# Tuning a nanobody against an ASCH domain-containing protein

The target is an ASCH domain-containing protein from Paraburkholderia, possibly one domain of the full protein.

Target sequence: MTTQDRLLEKYRSQSVGPTGGEMYIESEVALRIPADCEDADAAIIGVETFTITPGSTYSHLDGIADYSPSVQRTWGEYRRRCNKSAHEFMQEMLVQKGRNTYFSFVIIDSSEYENEPG

Its binding site combines strands, loops and parts of helices, mixing hydrophobic patches with acidic side chains. The binder is a nanobody, whose three variable loops are called CDR1, CDR2 and CDR3.

Starting nanobody: QVQLQESGGGLEQAGDSLRLSCAASGLTISRHVMGWFRQAPGKEREFVAYIGWNGRTTYYTNSVKGRFTISRDNAKNTVYLQMNSLKPEDTAVYYCARFSGTGDVEDEDAYAYWGQGTQVTVSS

The two are predicted to dock like this:
Amino acid sequence: MTTQDRLLEKYRSQSVGPTGGEMYIESEVALRIPADCEDADAAIIGVETFTITPGSTYSHLDGIADYSPSVQRTWGEYRRRCNKSAHEFMQEMLVQKGRNTYFSFVIIDSSEYENEPG
Amino acid sequence: QVQLQESGGGLEQAGDSLRLSCAASGLTISRHVMGWFRQAPGKEREFVAYIGWNGRTTYYTNSVKGRFTISRDNAKNTVYLQMNSLKPEDTAVYYCARFSGTGDVEDEDAYAYWGQGTQVTVSS
Repeated sequence: MTTQDRLLEKYRSQSVGPTGGEMYIESEVALRIPADCEDADAAIIGVETFTITPGSTYSHLDGIADYSPSVQRTWGEYRRRCNKSAHEFMQEMLVQKGRNTYFSFVIIDSSEYENEPG
Repeated sequence: QVQLQESGGGLEQAGDSLRLSCAASGLTISRHVMGWFRQAPGKEREFVAYIGWNGRTTYYTNSVKGRFTISRDNAKNTVYLQMNSLKPEDTAVYYCARFSGTGDVEDEDAYAYWGQGTQVTVSS
């Protein structure tokens, strides 16, 4: 079980999506995830924003954040930057997109933080 | 080294099909949003399509909807662009790129690590 799977499983009851598939997590509850990631020594490297209503899932083209490693950061600096940026991004998306906002995530831990050469 | 290498371009007739490939090395495609752009002679580079992390979230510029399909194979670390019903206006150099920003996936300035491009030419 990956660090992402372990971290997100506790949000299952506040999410939509098929078991074993993509989890779309309710926005207000998802705001806790950056802190959970800090506590678990994990980083949010991707966030995607959706509006989900009965019968409709809408992906926001301007609601995507990708914090992929760029250059020359220690894991701790990278983790803190990612989680802070993800939190701020989700808060902005809540304001911009309003009710029925959901997020999906890509989360890694330090063992997965192989500096992508670049 | 991080490299994105496009391949599969060529000379086609209108109505033909062609599949482009973007093989990645030095990065794990399943951890990134990937996009295809194209640039016709004398024009700005324009967005074609993107594919999200899970491979199910896709979006296409209007001129290619219904004709082009973006996909990926994580085991091969490769993104594809299947181009059907080609038209002369599809003539361009096609680039794959990794999204490395926030906001709009149609904005080329939100992408880092670009491939060298592969030429697609469609004759009438």

Numbering runs sequentially along each chain, not by an antibody scheme, and residues belong to the binder unless marked as the target's. Initially, CDR1 meets target E112 and E116, CDR2 covers the strand around target E48, and CDR3 pairs with the backbone of target I64 and D66.

All structures and binding effects here are computed estimates that no experiment has checked. Each step modifies the best design so far, called the reference, and is compared with it.

## 1. What does W53F + T102V do?

Result: Predicted affinity increases, and the pair becomes the reference. In CDR2, F53 keeps tryptophan's packing against target G46, V47, E48, D66 and V106, and adds a backbone hydrogen bond to target E48. In CDR3, V102 loses target Y67 but stays against target A65 and F89, a nonpolar patch that may prefer a methyl group to threonine's hydroxyl. Neither substitution can be credited alone.

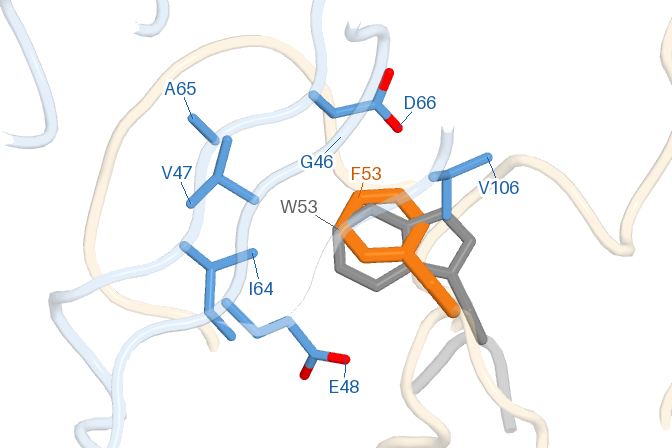
W53F near target V47, E48 and V106, with the old side chain gray, the new one orange and target residues blue. Only one of the repeated predictions is pictured each time, with dashes for its possible hydrogen bonds; only those that persist from model to model count as bonds in the text.

## 2. How does R31K + R98H compare?

Result: Predicted affinity is about the same, so the reference stays. In CDR1, K31 forms a salt bridge with target E112 in place of a hydrogen bond to its backbone, and its packing shifts from target I45 to target V106 and I108. In CDR3, H98 loses arginine's salt bridge with target E116. The gains and losses may cancel.

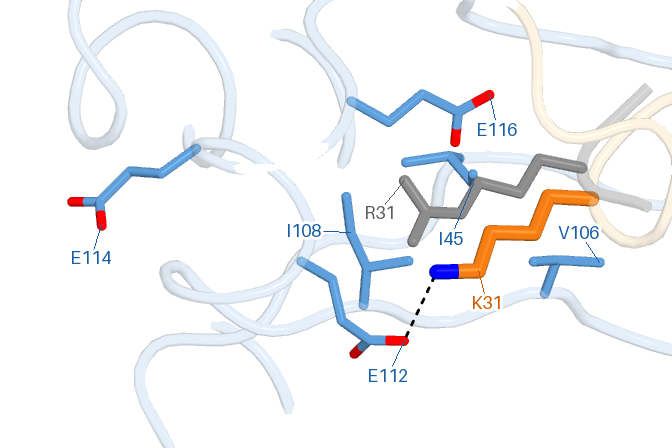
R31K near target I45, V106, I108 and E112.

## 3. What follows from R31Y + Y50H?

Result: The calculation shows no clear preference, and the pair is set aside. Y31 lies against target I45, I108 and E116 and hydrogen-bonds to target E112, echoing arginine's mix of nonpolar and polar contacts. In CDR2, the smaller H50 only grazes target L61 and I64, where tyrosine packs.

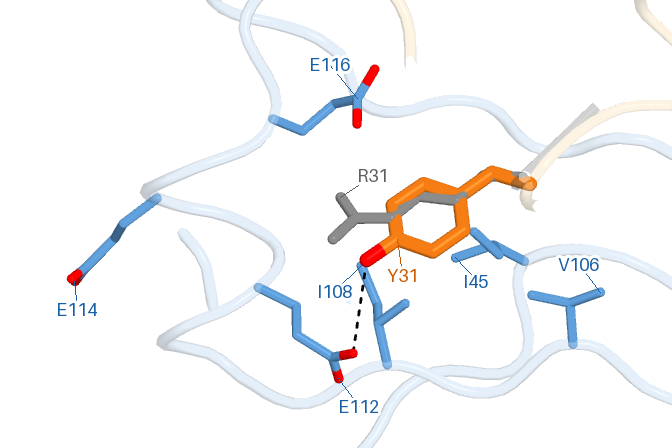
R31Y beside target I45, I108, E112 and E116.

## 4. Does L27D + N54S change anything?

Result: Predicted binding is essentially unchanged, and neither substitution is kept. CDR1 position 27 goes from brushing target E116 to having no stable contact. In CDR2, S54 hydrogen-bonds to target E22 instead of packing against it, an exchange that brings no evident benefit in this pair.

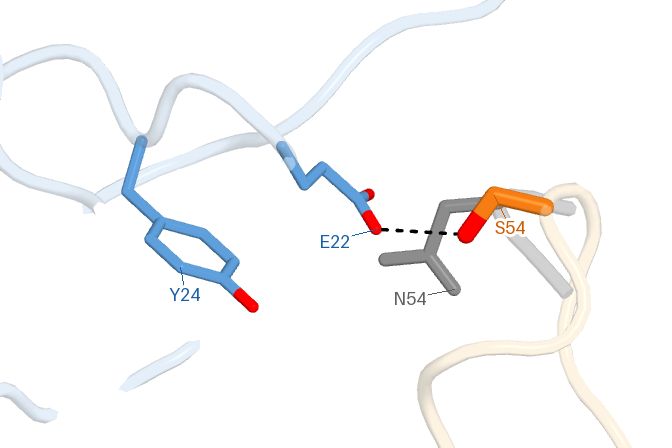
N54S near target E22 and Y24.

## 5. What happens with N54G?

Result: The variant is predicted to bind more tightly and becomes the reference. Glycine gives up most of the contact with target E22. Elsewhere, R31 gains packing against target V106 and I108 and a salt bridge with target E116, while F53 loses target D66. Glycine allows backbone angles that are harder for serine or asparagine, so it may let CDR2 settle differently.

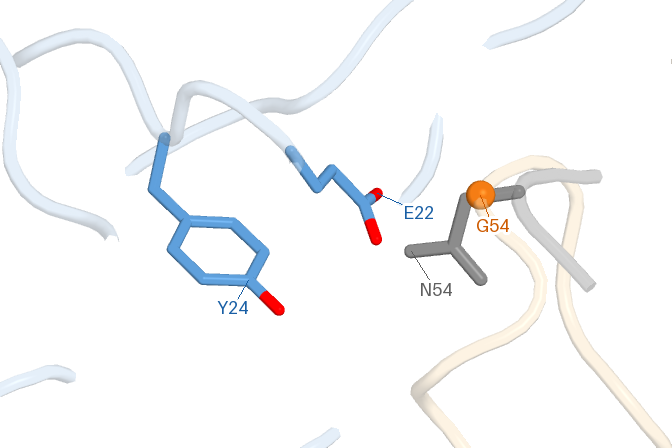
N54G beside target E22 and Y24.

## 6. How does G101N fare?

Result: Predicted affinity is lower, so G101 stays. This CDR3 glycine makes a backbone-to-backbone hydrogen bond with target D66, whereas asparagine hardly reaches that residue. In the current reference, adding a side chain seems to disturb the pairing.

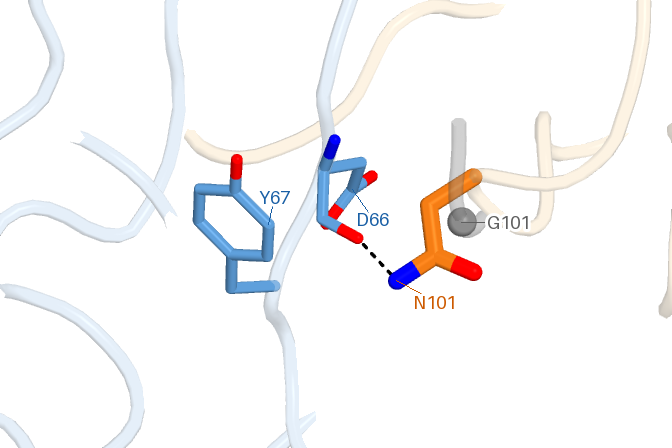
G101N near target D66 and Y67.

## 7. What is the effect of R98K?

Result: Predicted affinity holds roughly level, and arginine is retained. In this reference R98 only skims target D66 and S68, while lysine forms a salt bridge with the former and a hydrogen bond with the latter. The cost of stripping water from these polar groups may offset the new bonds, as may the loss of packing between binder T57 and target F50.

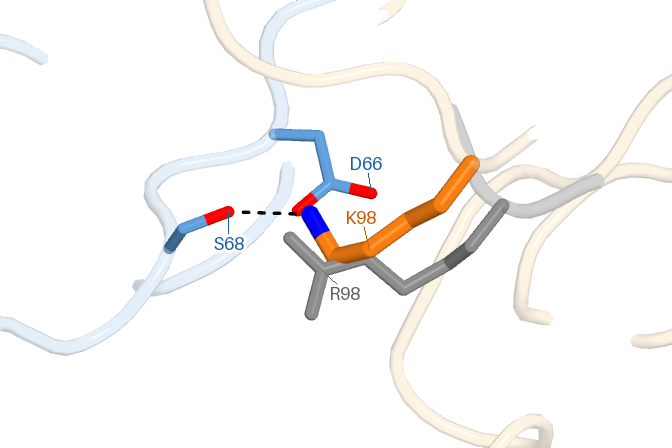
R98K beside target D66 and S68.

## 8. What does G26K + Y59V bring?

Result: The pair is strongly disfavored by the calculation and is dropped. CDR1 position 26 remains in marginal contact with target P117, and CDR2 position 59 still rests on target L61. The contacts do not explain so large a loss, although valine may cover that leucine less fully than an aromatic ring does.

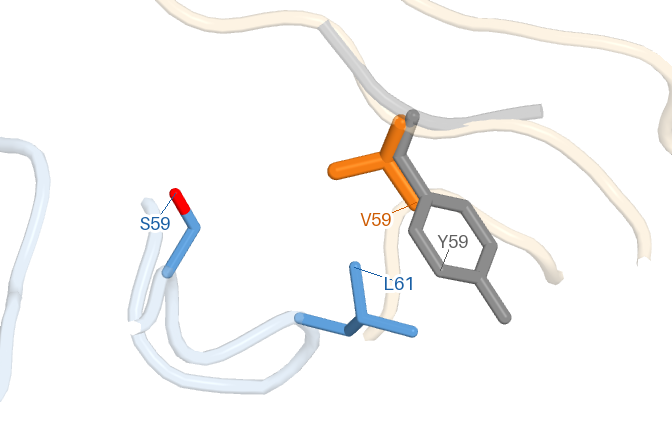
Y59V near target S59 and L61.

## 9. How does H32F + V102I affect binding?

Result: Predicted affinity decreases sharply, leaving the reference in place. In CDR1, H32 hydrogen-bonds to target D66, S68 and E116; phenylalanine has no polar ring atoms and merely leans on target S68. I102 keeps valine's contacts and adds target Y67. The lost hydrogen bonds are the likelier cause, though crowding by isoleucine cannot be excluded.

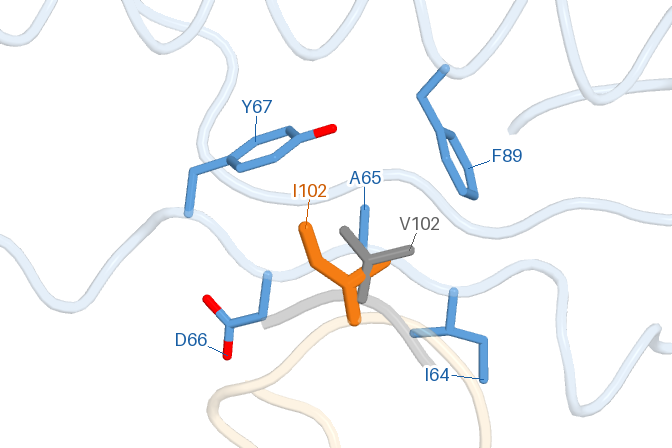
V102I near target A65, Y67 and F89.

## 10. What happens with A112D?

Result: The variant is predicted to bind far more weakly and is not kept. Neither residue at this CDR3 position makes a lasting target contact. Yet G101 loses its backbone bond to target D66, F99 its packing against that residue, and V102 its contact with target A65. The new charge may act indirectly, by shifting the loop.

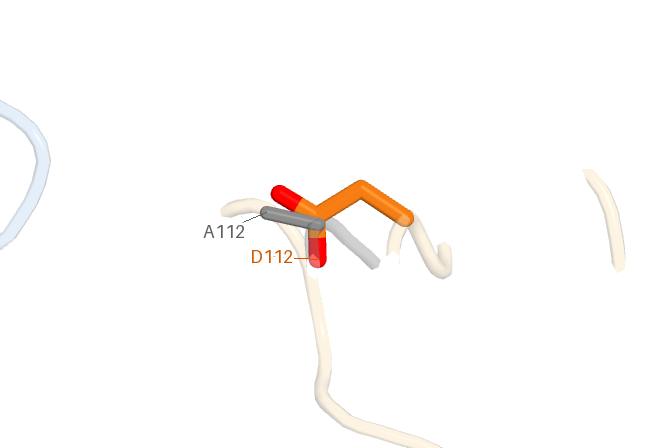
A112D, with no target residue close enough to be drawn.

## 11. How does G101R compare?

Result: This substitution is predicted to diminish binding, so the reference stands. The backbone hydrogen bond with target D66 disappears, and arginine makes only glancing contact with target I64, A65 and D66. Placing a positive charge near an acidic residue does not guarantee a salt bridge.

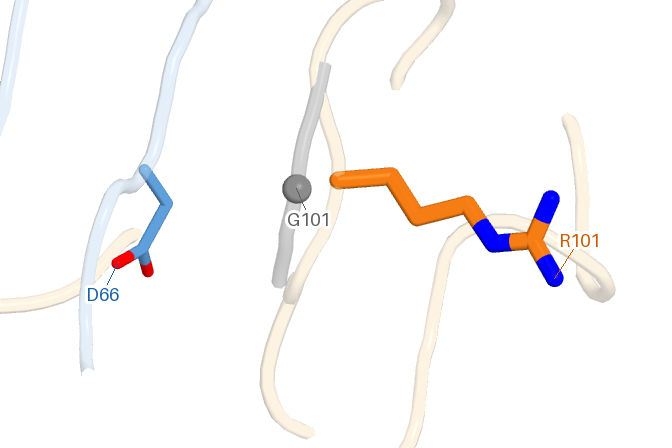
G101R beside target D66.

## 12. What does Y50V do?

Result: Predicted affinity is higher, and Y50V joins the reference. Valine gives up tyrosine's packing against target L61 and I64, and binder V105 also loses contacts there. In exchange, F53 reaches target S104 and F105, and R56 replaces binder T57 against target F50. Removing the ring may let CDR2 sit better on the strands, something the histidine of step 3 may be too bulky to allow.

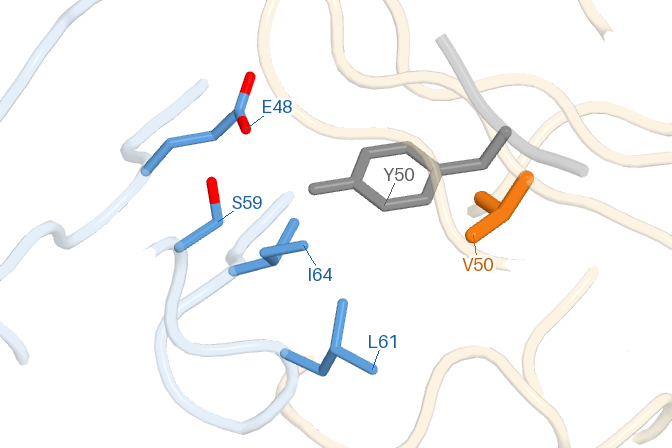
Y50V near target E48, S59, L61 and I64.

## 13. What follows from G52A + Y59V?

Result: The calculation disfavors the pair, which is discarded. In CDR2, A52 presses against target E48, which glycine scarcely touches. Neighboring F53 loses its backbone bond to that residue and trades target V47 and S104 for target A65 and D66. The added methyl may displace it, but V59, though still against target L61, could also contribute.

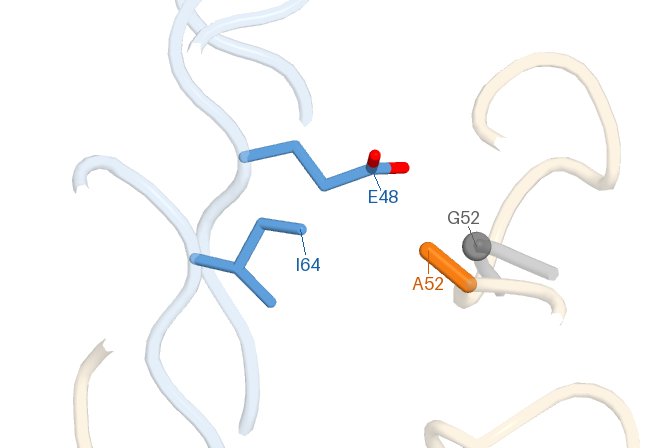
G52A beside target E48 and I64.

## 14. How does S100R + Y113F fare?

Result: Predicted affinity is much lower, and neither CDR3 substitution is kept. Position 100 swaps faint contacts with target D66 and S68 for one with target P69, while position 113 loses its slight touch on target G118. The cause may lie farther away: R31 loses its salt bridge with target E116, and F53 leaves target V47 and S104.

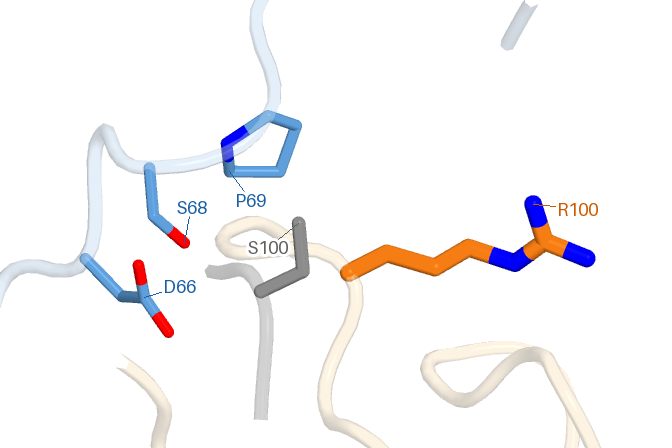
S100R near target D66, S68 and P69.

## 15. What is the effect of G101N + A112D?

Result: The pair is predicted to boost binding and becomes the reference. This time N101 preserves the backbone bond with target D66. D112 lightly touches target P69 and G118, and S100 gains packing against target P69.

Each substitution alone is disfavored by the calculation in steps 6 and 10. Together they may support a loop shape that neither supports separately. However, the reference now also carries Y50V, so the reversal could depend on that background.

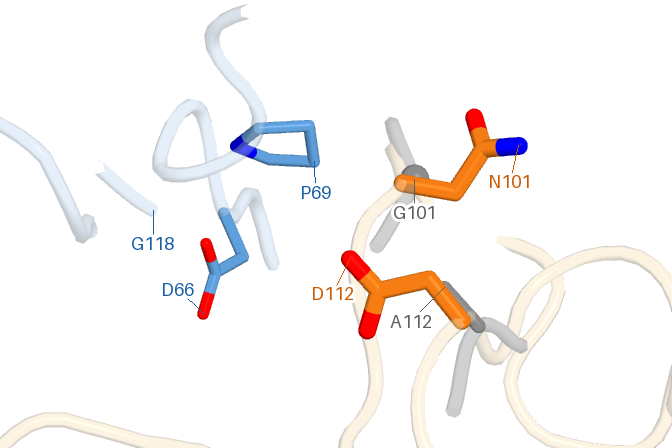
G101N + A112D near target D66, P69 and G118.

## 16. What does F99Y + Y113L bring?

Result: Predicted affinity decreases, so the reference is unchanged. In CDR3, Y99 keeps its packing against target I64 and hydrogen-bonds to that residue's backbone, but loses target D66. L113 has no persistent contact, and F53 leaves target S104 and F105. The new bond apparently does not repay the lost packing.

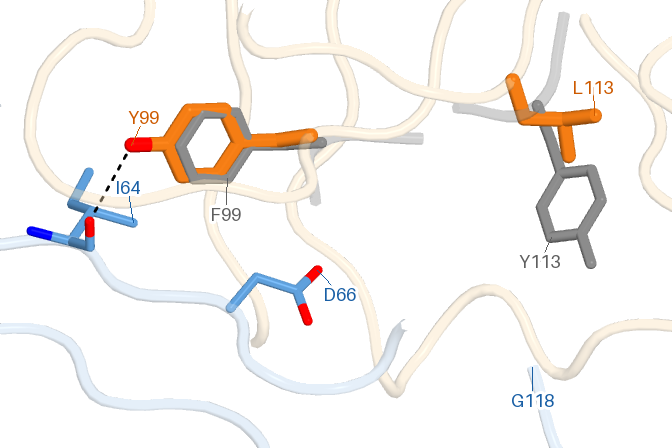
F99Y + Y113L near target I64, D66 and G118.

## 17. How does Y59W + Y113I compare?

Result: Predicted binding is about equal, and the pair is not adopted. W59 rests on target L61 as tyrosine does, while I113 loses a marginal contact with target G118. Set beside the two steps containing Y59V, this suggests that a large ring suits position 59, though no step isolates it.

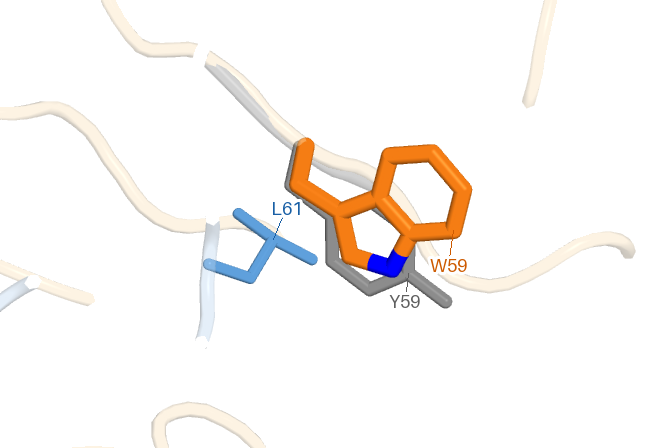
Y59W beside target L61.

## What does this target want from a binder?

The best design comes from step 15 and carries Y50V + W53F + N54G + G101N + T102V + A112D. Its predicted affinity is far higher than that of the starting nanobody, and its interface is modeled with confidence.

Final nanobody: QVQLQESGGGLEQAGDSLRLSCAASGLTISRHVMGWFRQAPGKEREFVAVIGFGGRTTYYTNSVKGRFTISRDNAKNTVYLQMNSLKPEDTAVYYCARFSNVGDVEDEDAYDYWGQGTQVTVSS

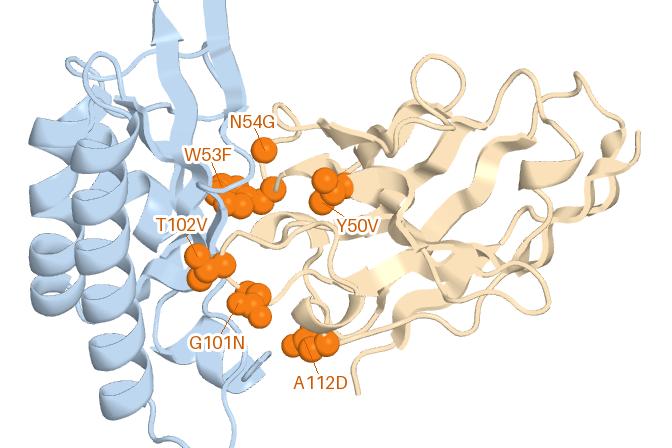
The final complex, with the target pale blue, the binder pale orange and side chains that differ from the start as orange spheres.

In CDR1, the predictions favor hydrogen-bond donors facing the target's acidic residues. R31 forms salt bridges with target E112 and E116 while packing against target I45, V106 and I108; lysine and tyrosine appear tolerated there. H32 bonds to target D66 and S68 and is probably best kept polar.

In CDR2, they favor phenylalanine at 53 lying across the strands, with small residues around it: V50, G52 and G54. R56 packs against target Y24 and F50, binder T57 hydrogen-bonds to target E48 and S59, and an aromatic residue at 59 covers target L61.

In CDR3, they favor backbone pairing of positions 101 and 103 with target D66 and I64, supported by hydrophobic F99 against target I64 and V102 against target A65 and F89. Asparagine at 101 is favored only in the design that also has D112 and V50.

The predictions argue against changes that break the backbone bond to target D66. Less certainly, because the evidence comes from paired substitutions, they also argue against a nonpolar ring at 32, added bulk at 52 or 100, and valine at 59.